The target is proteasome assembly chaperone 3 from the green algal order Chlamydomonadales, and the sequence here may be just one domain of it. The site is mostly helical surface, mixing hydrophobic and charged side chains, with a strand and a loop at its edge. The binder is a 114-residue nanobody.

Target sequence: MDLSLGFPVKTKLYSRSICGTPTDFSFSAYDDHLLLIITQLGTSGTVIAASTDTAFNSSTPTYSTSVLMGKRDEPLLTICARRIMEAAGQAGCMRPMIICLGLRSHTPDALREVCTAVGEDNLWS

Starting nanobody: QVQLVESGGGLVQVGGSLRLSCVVSGSISSLAVMGWYRQAPGKRREMVADIFSSGYTFYAGSVKGRFTISRDNAKKTSYLQMNNVKPEDTGVYYCRLDGDGDYWGQGTQVTVSS

Predicted structure:
Amino acid sequence: MDLSLGFPVKTKLYSRSICGTPTDFSFSAYDDHLLLIITQLGTSGTVIAASTDTAFNSSTPTYSTSVLMGKRDEPLLTICARRIMEAAGQAGCMRPMIICLGLRSHTPDALREVCTAVGEDNLWS
Amino acid sequence: QVQLVESGGGLVQVGGSLRLSCVVSGSISSLAVMGWYRQAPGKRREMVADIFSSGYTFYAGSVKGRFTISRDNAKKTSYLQMNNVKPEDTGVYYCRLDGDGDYWGQGTQVTVSS
Repeated sequence: MDLSLGFPVKTKLYSRSICGTPTDFSFSAYDDHLLLIITQLGTSGTVIAASTDTAFNSSTPTYSTSVLMGKRDEPLLTICARRIMEAAGQAGCMRPMIICLGLRSHTPDALREVCTAVGEDNLWS
Repeated sequence: QVQLVESGGGLVQVGGSLRLSCVVSGSISSLAVMGWYRQAPGKRREMVADIFSSGYTFYAGSVKGRFTISRDNAKKTSYLQMNNVKPEDTGVYYCRLDGDGDYWGQGTQVTVSS
């Protein structure tokens, strides 16, 4: 118990512009889950749990999301979280993820740029 | 219960055209994204095109300018118009419905021959 509490967490911190707005990215990899925080100044985040659904079907996995905190009627945020989980799964990372998305605008452009940034940064390696 | 059925795949010559259709049975969220993906043998499934309920579209760089995605909400159908096809467009094409849930079709084969 106490021996595991001091273990280093793999963490990546950086900033990018998403649709012209400065956006902070924080990724932390724990033994049993991943934490990804993507926030813009002046936003209240939506916290979404994401996971890979099927253990026996490796050819066509699906990805589930559940809003833990925040607005529940924002389907573009749920889609964004699913696409992020999918990118991790395709890279071989099967740990569930907690994703906090605090974006000023919930638009297709913002979803695309966030997903592109996450994919280019190869956070799971 | 949501089901997606692709059609329109087949053999097409380099430089030719082919149109894929995907019909959705069941309820569609008003904000759902309809998309097309493809998978060549030995490669990962890759995004080809997305179309949002607003009409906004997004394309993979390799198909931009050659492929067009559209949707008919009354018919619960998405279309992928493939023009000026290349050998690297060969693969199994899957439609996707992404919204409250995540749904995939069974795939339709597209083969580009020289």

Residues are numbered straight along each chain, without an antibody numbering scheme. All structures and outcomes here are computed predictions, and none is a laboratory measurement.

At the start, the binder's CDR1 residues Leu31 and Val33 rest on target Pro75 and Ile79. In CDR2, Phe52, Tyr56 and Phe58 together cover target Leu76, Pro108, Leu111 and Arg112, while Asp50 pairs with target Arg83. CDR3 faces the target's Arg82, Arg83 and Glu86. Each round changes the binder and is compared with the current lead, initially this starting design.

## Round 1: Phe58Tyr and Asp102Leu

With Phe58Tyr in CDR2 and Asp102Leu in CDR3, the nanobody is predicted to bind better. Tyr58 lies against target Arg112 as the phenylalanine did, now with a hydroxyl available for hydrogen bonding. Asp102 touched target Arg82, and leucine keeps that contact while also reaching target Tyr63, a suitable partner for a hydrophobic side chain. Binder Val33 loosens its contact with target Ile79. Either change could account for the gain, and both go into the new lead.

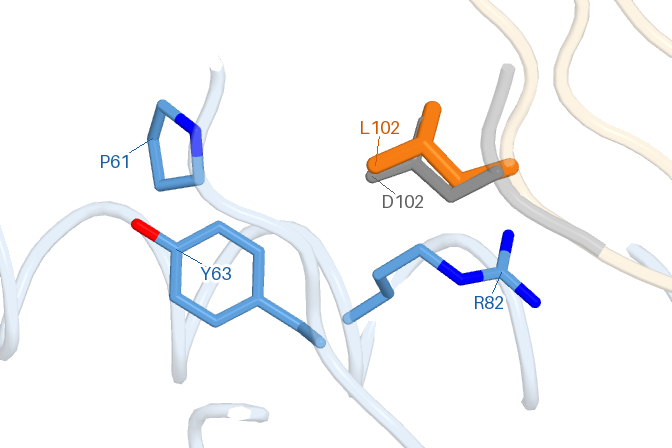
Asp102Leu near target Pro61, Tyr63 and Arg82, with the old side chain in gray, the new one in orange and target residues in blue. Throughout, dashed lines are the polar contacts of just the one model drawn; some don't hold up in repeat predictions, and the text doesn't count them.

## Round 2: Asp98Asn and Leu102Phe

Asp98Asn and Leu102Phe, both in CDR3, give a variant predicted to bind far worse, with no reliable placement on the target. In the lead, Asp98 touches target Ile79 and forms salt bridges with Arg82 and Arg83. Asparagine has a similar shape but no charge, while phenylalanine puts a rigid ring where leucine met target Tyr63 and Arg82. Either could be responsible, and neither is kept.

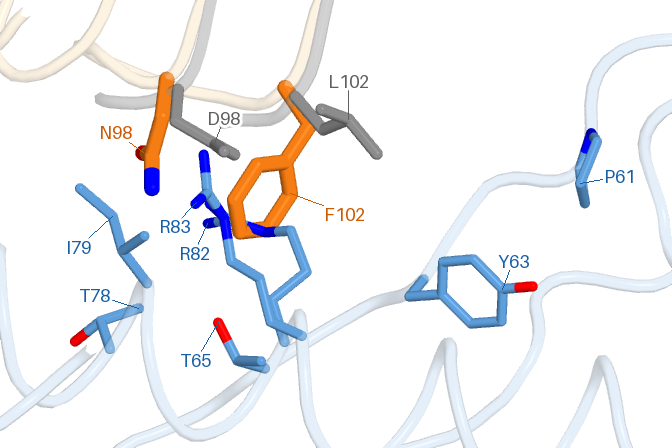
Asp98Asn and Leu102Phe laid onto the lead's pose, with target residues including Tyr63, Ile79, Arg82 and Arg83.

## Round 3: Gly99Lys

Gly99Lys in CDR3 is predicted to bind much worse. The glycine only grazes target Ile79 and Arg82, and the lysine variant has no dependable binding geometry to inspect. A long, positive side chain may be unwelcome in a loop that faces target arginines. The lead keeps Gly99.

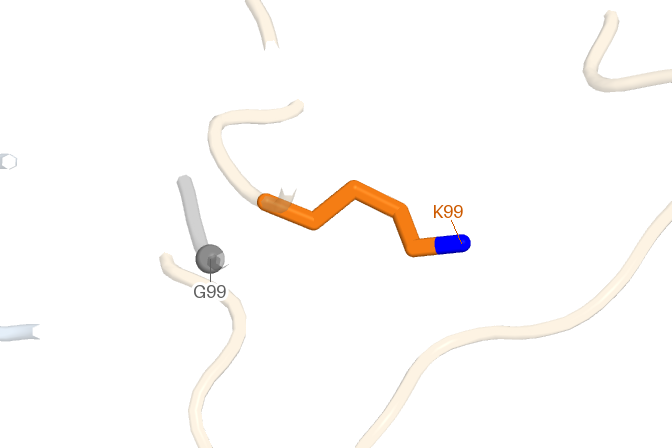
Gly99Lys, with no target residue close enough to be drawn.

## Round 4: Arg96Lys

Predicted binding is far worse after Arg96Lys, also in CDR3. Arg96 makes a salt bridge with target Glu86 despite sitting close to the like-charged target Arg83. Lysine preserves the charge, yet the complex can no longer be modelled with confidence. This suggests that arginine's reach or its flat, hydrogen-bonding guanidinium group matters, so it stays.

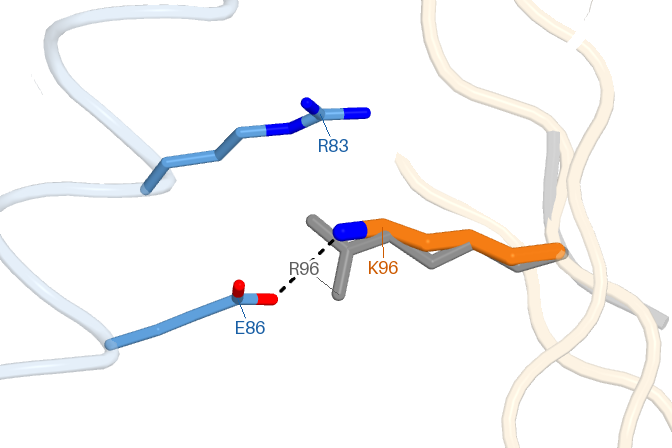
Arg96Lys beside target Arg83 and Glu86.

## Round 5: Gly99Thr

Gly99Thr is predicted to bind about as well as the current lead. Where glycine brushed target Ile79 and Arg82, threonine makes a backbone hydrogen bond to Arg82, as Gly99 itself did in the starting design. The position seems to accept a small neutral side chain, pointing to length or charge as lysine's problem. With no gain, the change is not adopted.

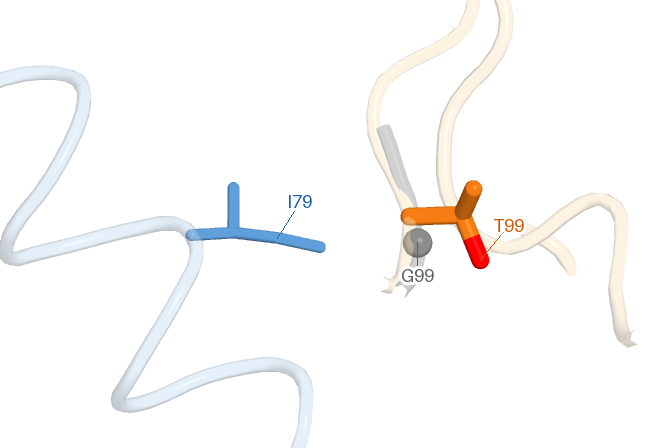
Gly99Thr next to target Ile79.

## Round 6: Asp98Tyr

Changing CDR3 by Asp98Tyr leaves the design predicted to bind far worse, and its position on the target becomes uncertain. Tyrosine cannot replace the aspartate's salt bridges to target Arg82 and Arg83, and it needs much more room beside target Ile79. Lost charge and added bulk are both plausible causes. Asp98 remains.

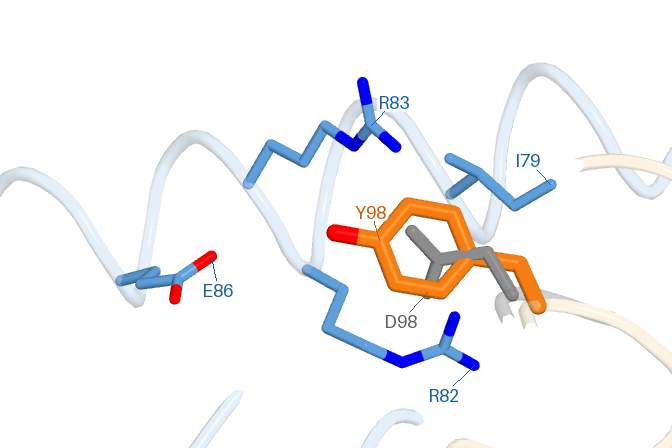
Asp98Tyr laid onto the lead's pose, among target Ile79, Arg82, Arg83 and Glu86.

## Round 7: Ser54Ala and Gly101Asn

The combination of Ser54Ala in CDR2 and Gly101Asn in CDR3 is predicted to bind worse. Position 54 has no consistent contact with the target as either residue, and position 101 only skims target Arg82 before and after. The contacts don't explain the loss, though a change in preferred loop shape might. Both changes are dropped.

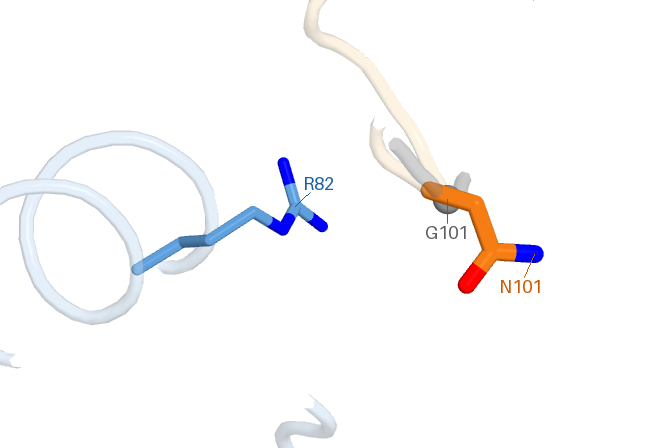
Gly101Asn near target Arg82.

## Round 8: Tyr58Ser

Tyr58Ser in CDR2 yields a nanobody predicted to bind much worse. The ring lay against target Arg112, whereas serine makes no lasting contact, and the binder shifts. Its Phe52 moves from target Leu76 to Arg112, and its Tyr56 leaves target Pro108. Binder Leu31 picks up target Leu76 and framework Gln39 hydrogen-bonds to target Ser59, apparently without compensating. The ring probably helps hold CDR2 in place, and the lead retains it.

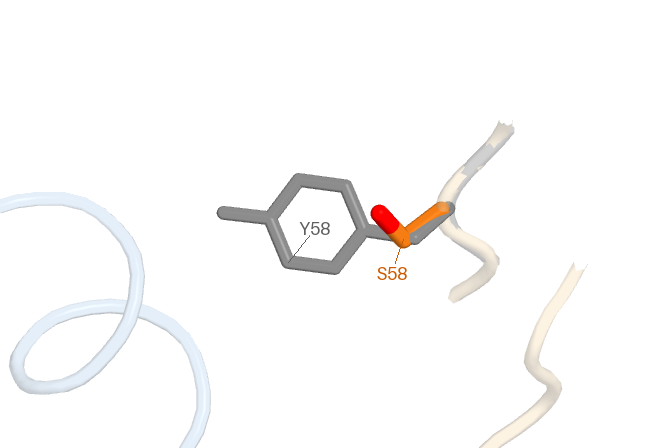
Tyr58Ser with the old binder laid onto the new pose, and no target residue near enough to be drawn.

## Round 9: Arg96His

With Arg96His, the design is predicted to bind far worse, and no trustworthy arrangement of the complex emerges. Histidine is shorter than arginine and mostly neutral, so it is poorly suited to the salt bridge with target Glu86. Taken with lysine, this suggests a specific need for arginine, even with target Arg83 nearby. The lead is unchanged.

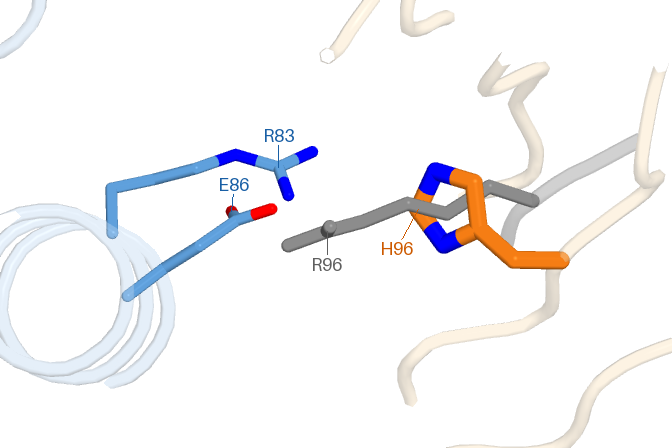
Arg96His beside target Arg83 and Glu86.

## Round 10: Phe52Val

Phe52Val in CDR2 is predicted to bind much worse. The phenylalanine spans target Leu76 and Pro108, linking separate stretches of the target chain. Valine is also hydrophobic but probably too short to cover that patch, and the variant finds no convincing way to dock. Phe52 stays.

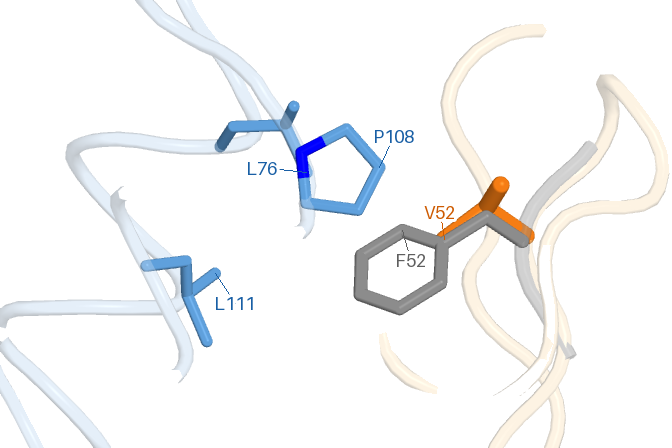
Phe52Val laid onto the lead's pose, facing target Leu76, Pro108 and Leu111.

## Round 11: Asp100Lys

The charge reversal Asp100Lys in CDR3 is predicted to make binding far worse, leaving the binding mode unresolved. Asp100 has only a glancing contact with target Arg82, so direct contacts explain little. Charge acts at a distance, however, and a more positive loop may be repelled by the target's arginines. The change is discarded.

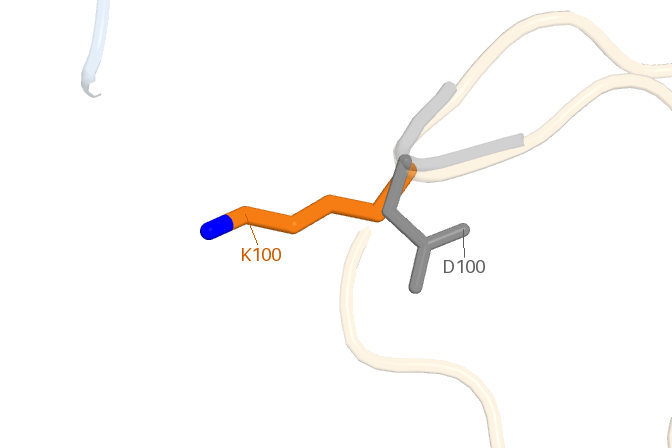
Asp100Lys laid onto the lead's pose, with no target residue within drawing range.

## Round 12: Tyr58Glu

The Tyr58Glu variant is predicted to bind worse. Glutamate keeps the tyrosine's contact with target Arg112 and adds a salt bridge to Arg83 and a hydrogen bond to Thr116. Binder Tyr37 also hydrogen-bonds to target Glu86, and binder Leu31 reaches target Leu76.

However, binder Phe52 again trades target Leu76 for Arg112, and binder Tyr56 loses both its contact with target Pro108 and its hydrogen bond to Asp109. The new polar pairs seem not to repay the disturbed aromatic packing, so the lead keeps Tyr58.

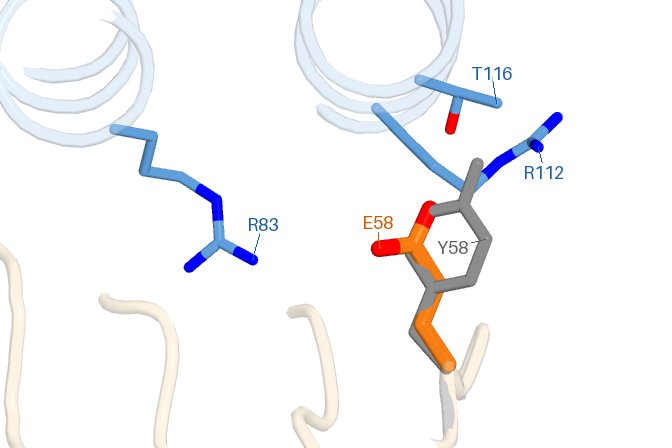
Tyr58Glu with the old binder laid onto the new pose, showing target Arg83, Arg112 and Thr116.

## Round 13: Tyr58Arg

For Tyr58Arg, the prediction is much worse binding, with no well-defined complex. It replaces the ring lying on target Arg112 with a positive side chain, which may repel that residue and target Arg83. Serine, glutamate and arginine all lack the ring, so its loss is a likely common cause. Tyrosine is retained.

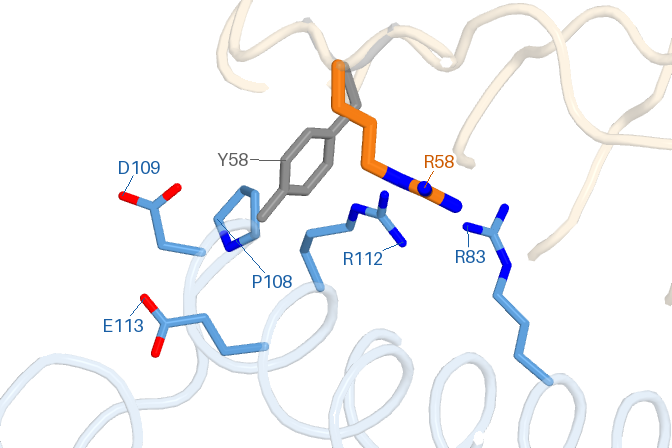
Tyr58Arg laid onto the lead's pose, near target Arg83, Pro108, Asp109, Arg112 and Glu113.

## Round 14: Asp98Phe

Asp98Phe is predicted to bind far worse, and the nanobody cannot be placed with any certainty. Phenylalanine might seem a good partner for target Ile79, but it gives up the aspartate's salt bridges to Arg82 and Arg83. As with tyrosine, the inference is that this spot prefers a small acid to a large ring. Asp98 stays in the lead.

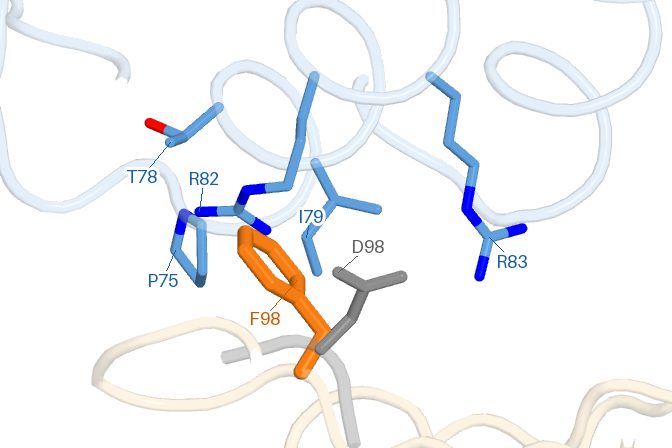
Asp98Phe laid onto the lead's pose, among target Pro75, Thr78, Ile79, Arg82 and Arg83.

## Round 15: Val33Leu and Tyr58Phe

Together, Val33Leu in CDR1 and the reversion Tyr58Phe in CDR2 are predicted to bind worse. Valine lightly touched target Leu76, Ile79 and Arg83, while leucine sits firmly against Ile79. Position 58 still meets target Arg112. Binder Leu31 gains contact with target Pro75, and framework Tyr37 and Arg44 hydrogen-bond to target Arg83 and the Gln90 backbone, respectively.

Binder Asp98, though, loses its salt bridge to target Arg83. That or the missing hydroxyl may explain the decline, but the two changes can't be separated. Neither is carried forward.

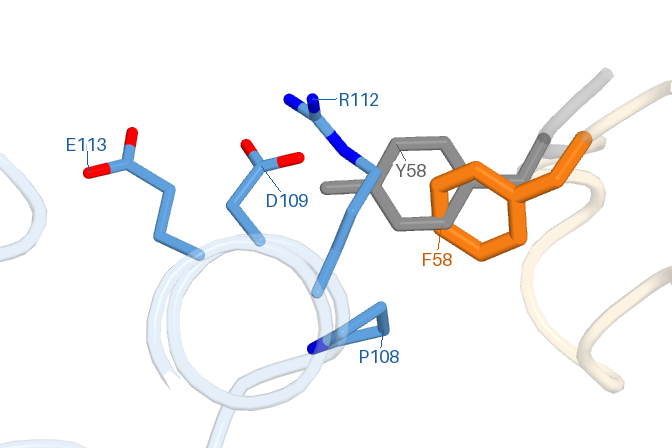
Tyr58Phe near target Pro108, Asp109, Arg112 and Glu113.

## Round 16: Asp98Asn and Gly101Glu

Pairing Asp98Asn with Gly101Glu in CDR3 gives a design predicted to bind far worse, without a credible docked structure. The loop's net charge is preserved, but the acid moves from a position pairing with target Arg82 and Arg83 to one that hardly reaches Arg82. Charge placement may therefore matter, although losing the glycine could also hurt. The lead takes neither change.

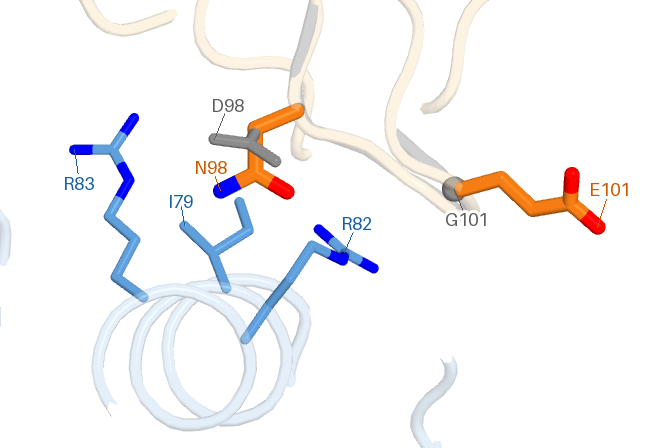
Asp98Asn and Gly101Glu laid onto the lead's pose, by target Ile79, Arg82 and Arg83.

## Round 17: Leu102Trp

Leu102Trp in CDR3 is predicted to bind much worse. Leucine fits against target Tyr63 and Arg82, whereas the tryptophan variant has no settled position on the target. The indole may simply be too large. That would be consistent with Round 2, though phenylalanine was not tested alone. Leu102 is kept.

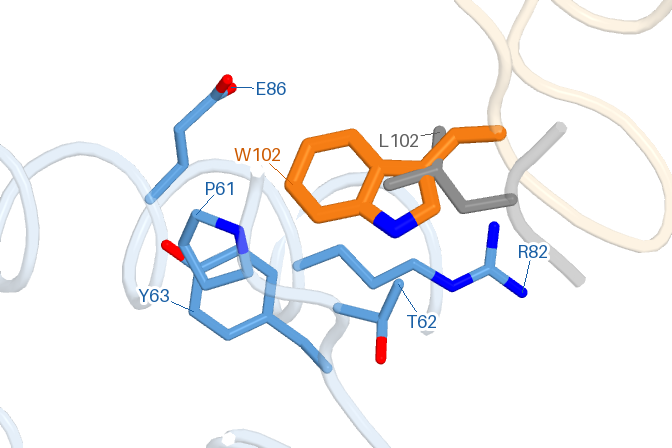
Leu102Trp near target Pro61, Thr62, Tyr63, Arg82 and Glu86.

## Round 18: Tyr56His

Tyr56His in CDR2 is predicted to bind better. Tyrosine touched target Pro108 and Asp109 and hydrogen-bonded to the latter, while histidine keeps only the Pro108 contact. The contacts alone don't explain the gain. Possibly the smaller ring covers the proline well enough while leaving Asp109 more accessible to binder Tyr58. This variant becomes the current lead.

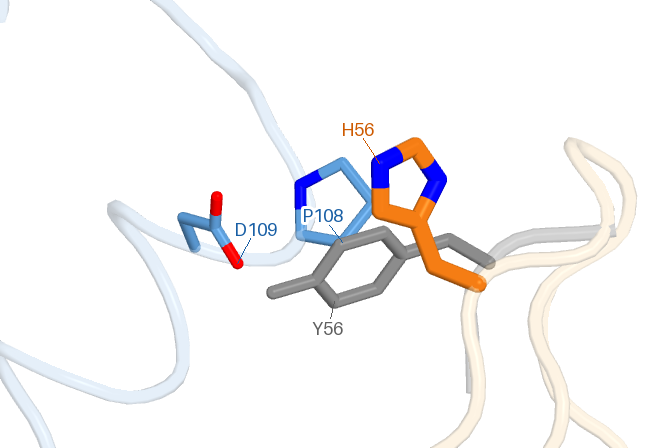
Tyr56His beside target Pro108 and Asp109.

## Round 19: Ala32Ile

With Ala32Ile in CDR1, the design is predicted to bind better. Alanine scarcely reached target Pro75 and Ile79, and isoleucine nestles against both. Burying more of this hydrophobic surface is the likely benefit, and it appears to outweigh the loss of binder Asp98's salt bridge to target Arg82. The change is kept.

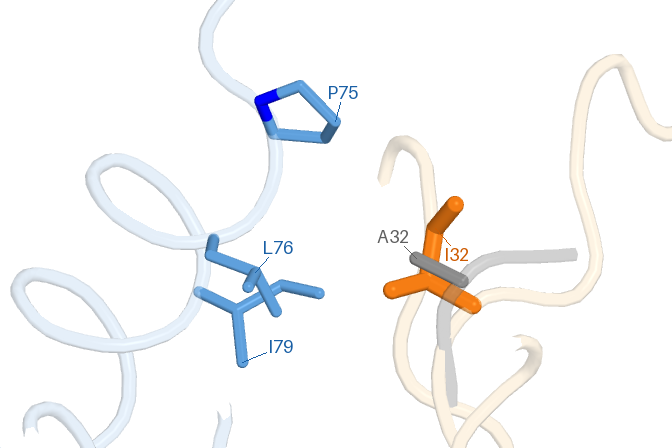
Ala32Ile against target Pro75, Leu76 and Ile79.

## The resulting design

The best design overall carries Ala32Ile, Tyr56His, Phe58Tyr and Asp102Leu. It is predicted to bind far better than the starting nanobody, and its interface is modelled with confidence.

Final nanobody: QVQLVESGGGLVQVGGSLRLSCVVSGSISSLIVMGWYRQAPGKRREMVADIFSSGHTYYAGSVKGRFTISRDNAKKTSYLQMNNVKPEDTGVYYCRLDGDGLYWGQGTQVTVSS

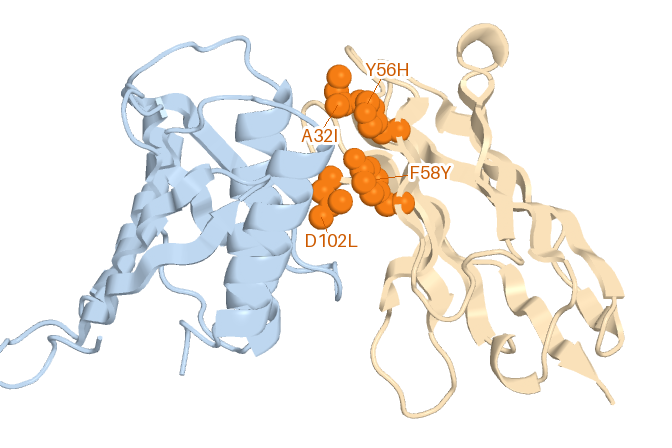
The whole final complex, with the target in pale blue, the binder in pale orange and side chains that differ from the start as orange spheres.

## What this target wants

The predictions favor hydrophobic and aromatic cover on the target's helices. Binder position 32 suits a branched aliphatic residue against target Pro75 and Ile79, and position 52 a large ring over Leu76, Pro108 and Leu111. Histidine at binder position 56 is preferred to tyrosine against target Pro108. Binder position 58 does best with an aromatic ring: in the final model, Tyr58 contacts target Pro108, Asp109 and Arg112 and hydrogen-bonds to Asp109, including its backbone. At the edge, binder Leu102 offers medium-sized hydrophobic contact with target Tyr63.

The predictions also favor precisely placed charges. Binder Asp98 and Asp50 pair with target Arg83, though Asp50 was never varied, and binder Arg96 pairs with target Glu86. Binder position 99 uses its backbone to hydrogen-bond to target Arg82 and accepts glycine or threonine.

On the binder, the computed results argue against lysine at 99 or 100, replacing Asp98 or Arg96, removing the rings at 52 or 58, and tryptophan at 102. Extra polar contacts are not expected to help if they come at the cost of CDR2's aromatic packing.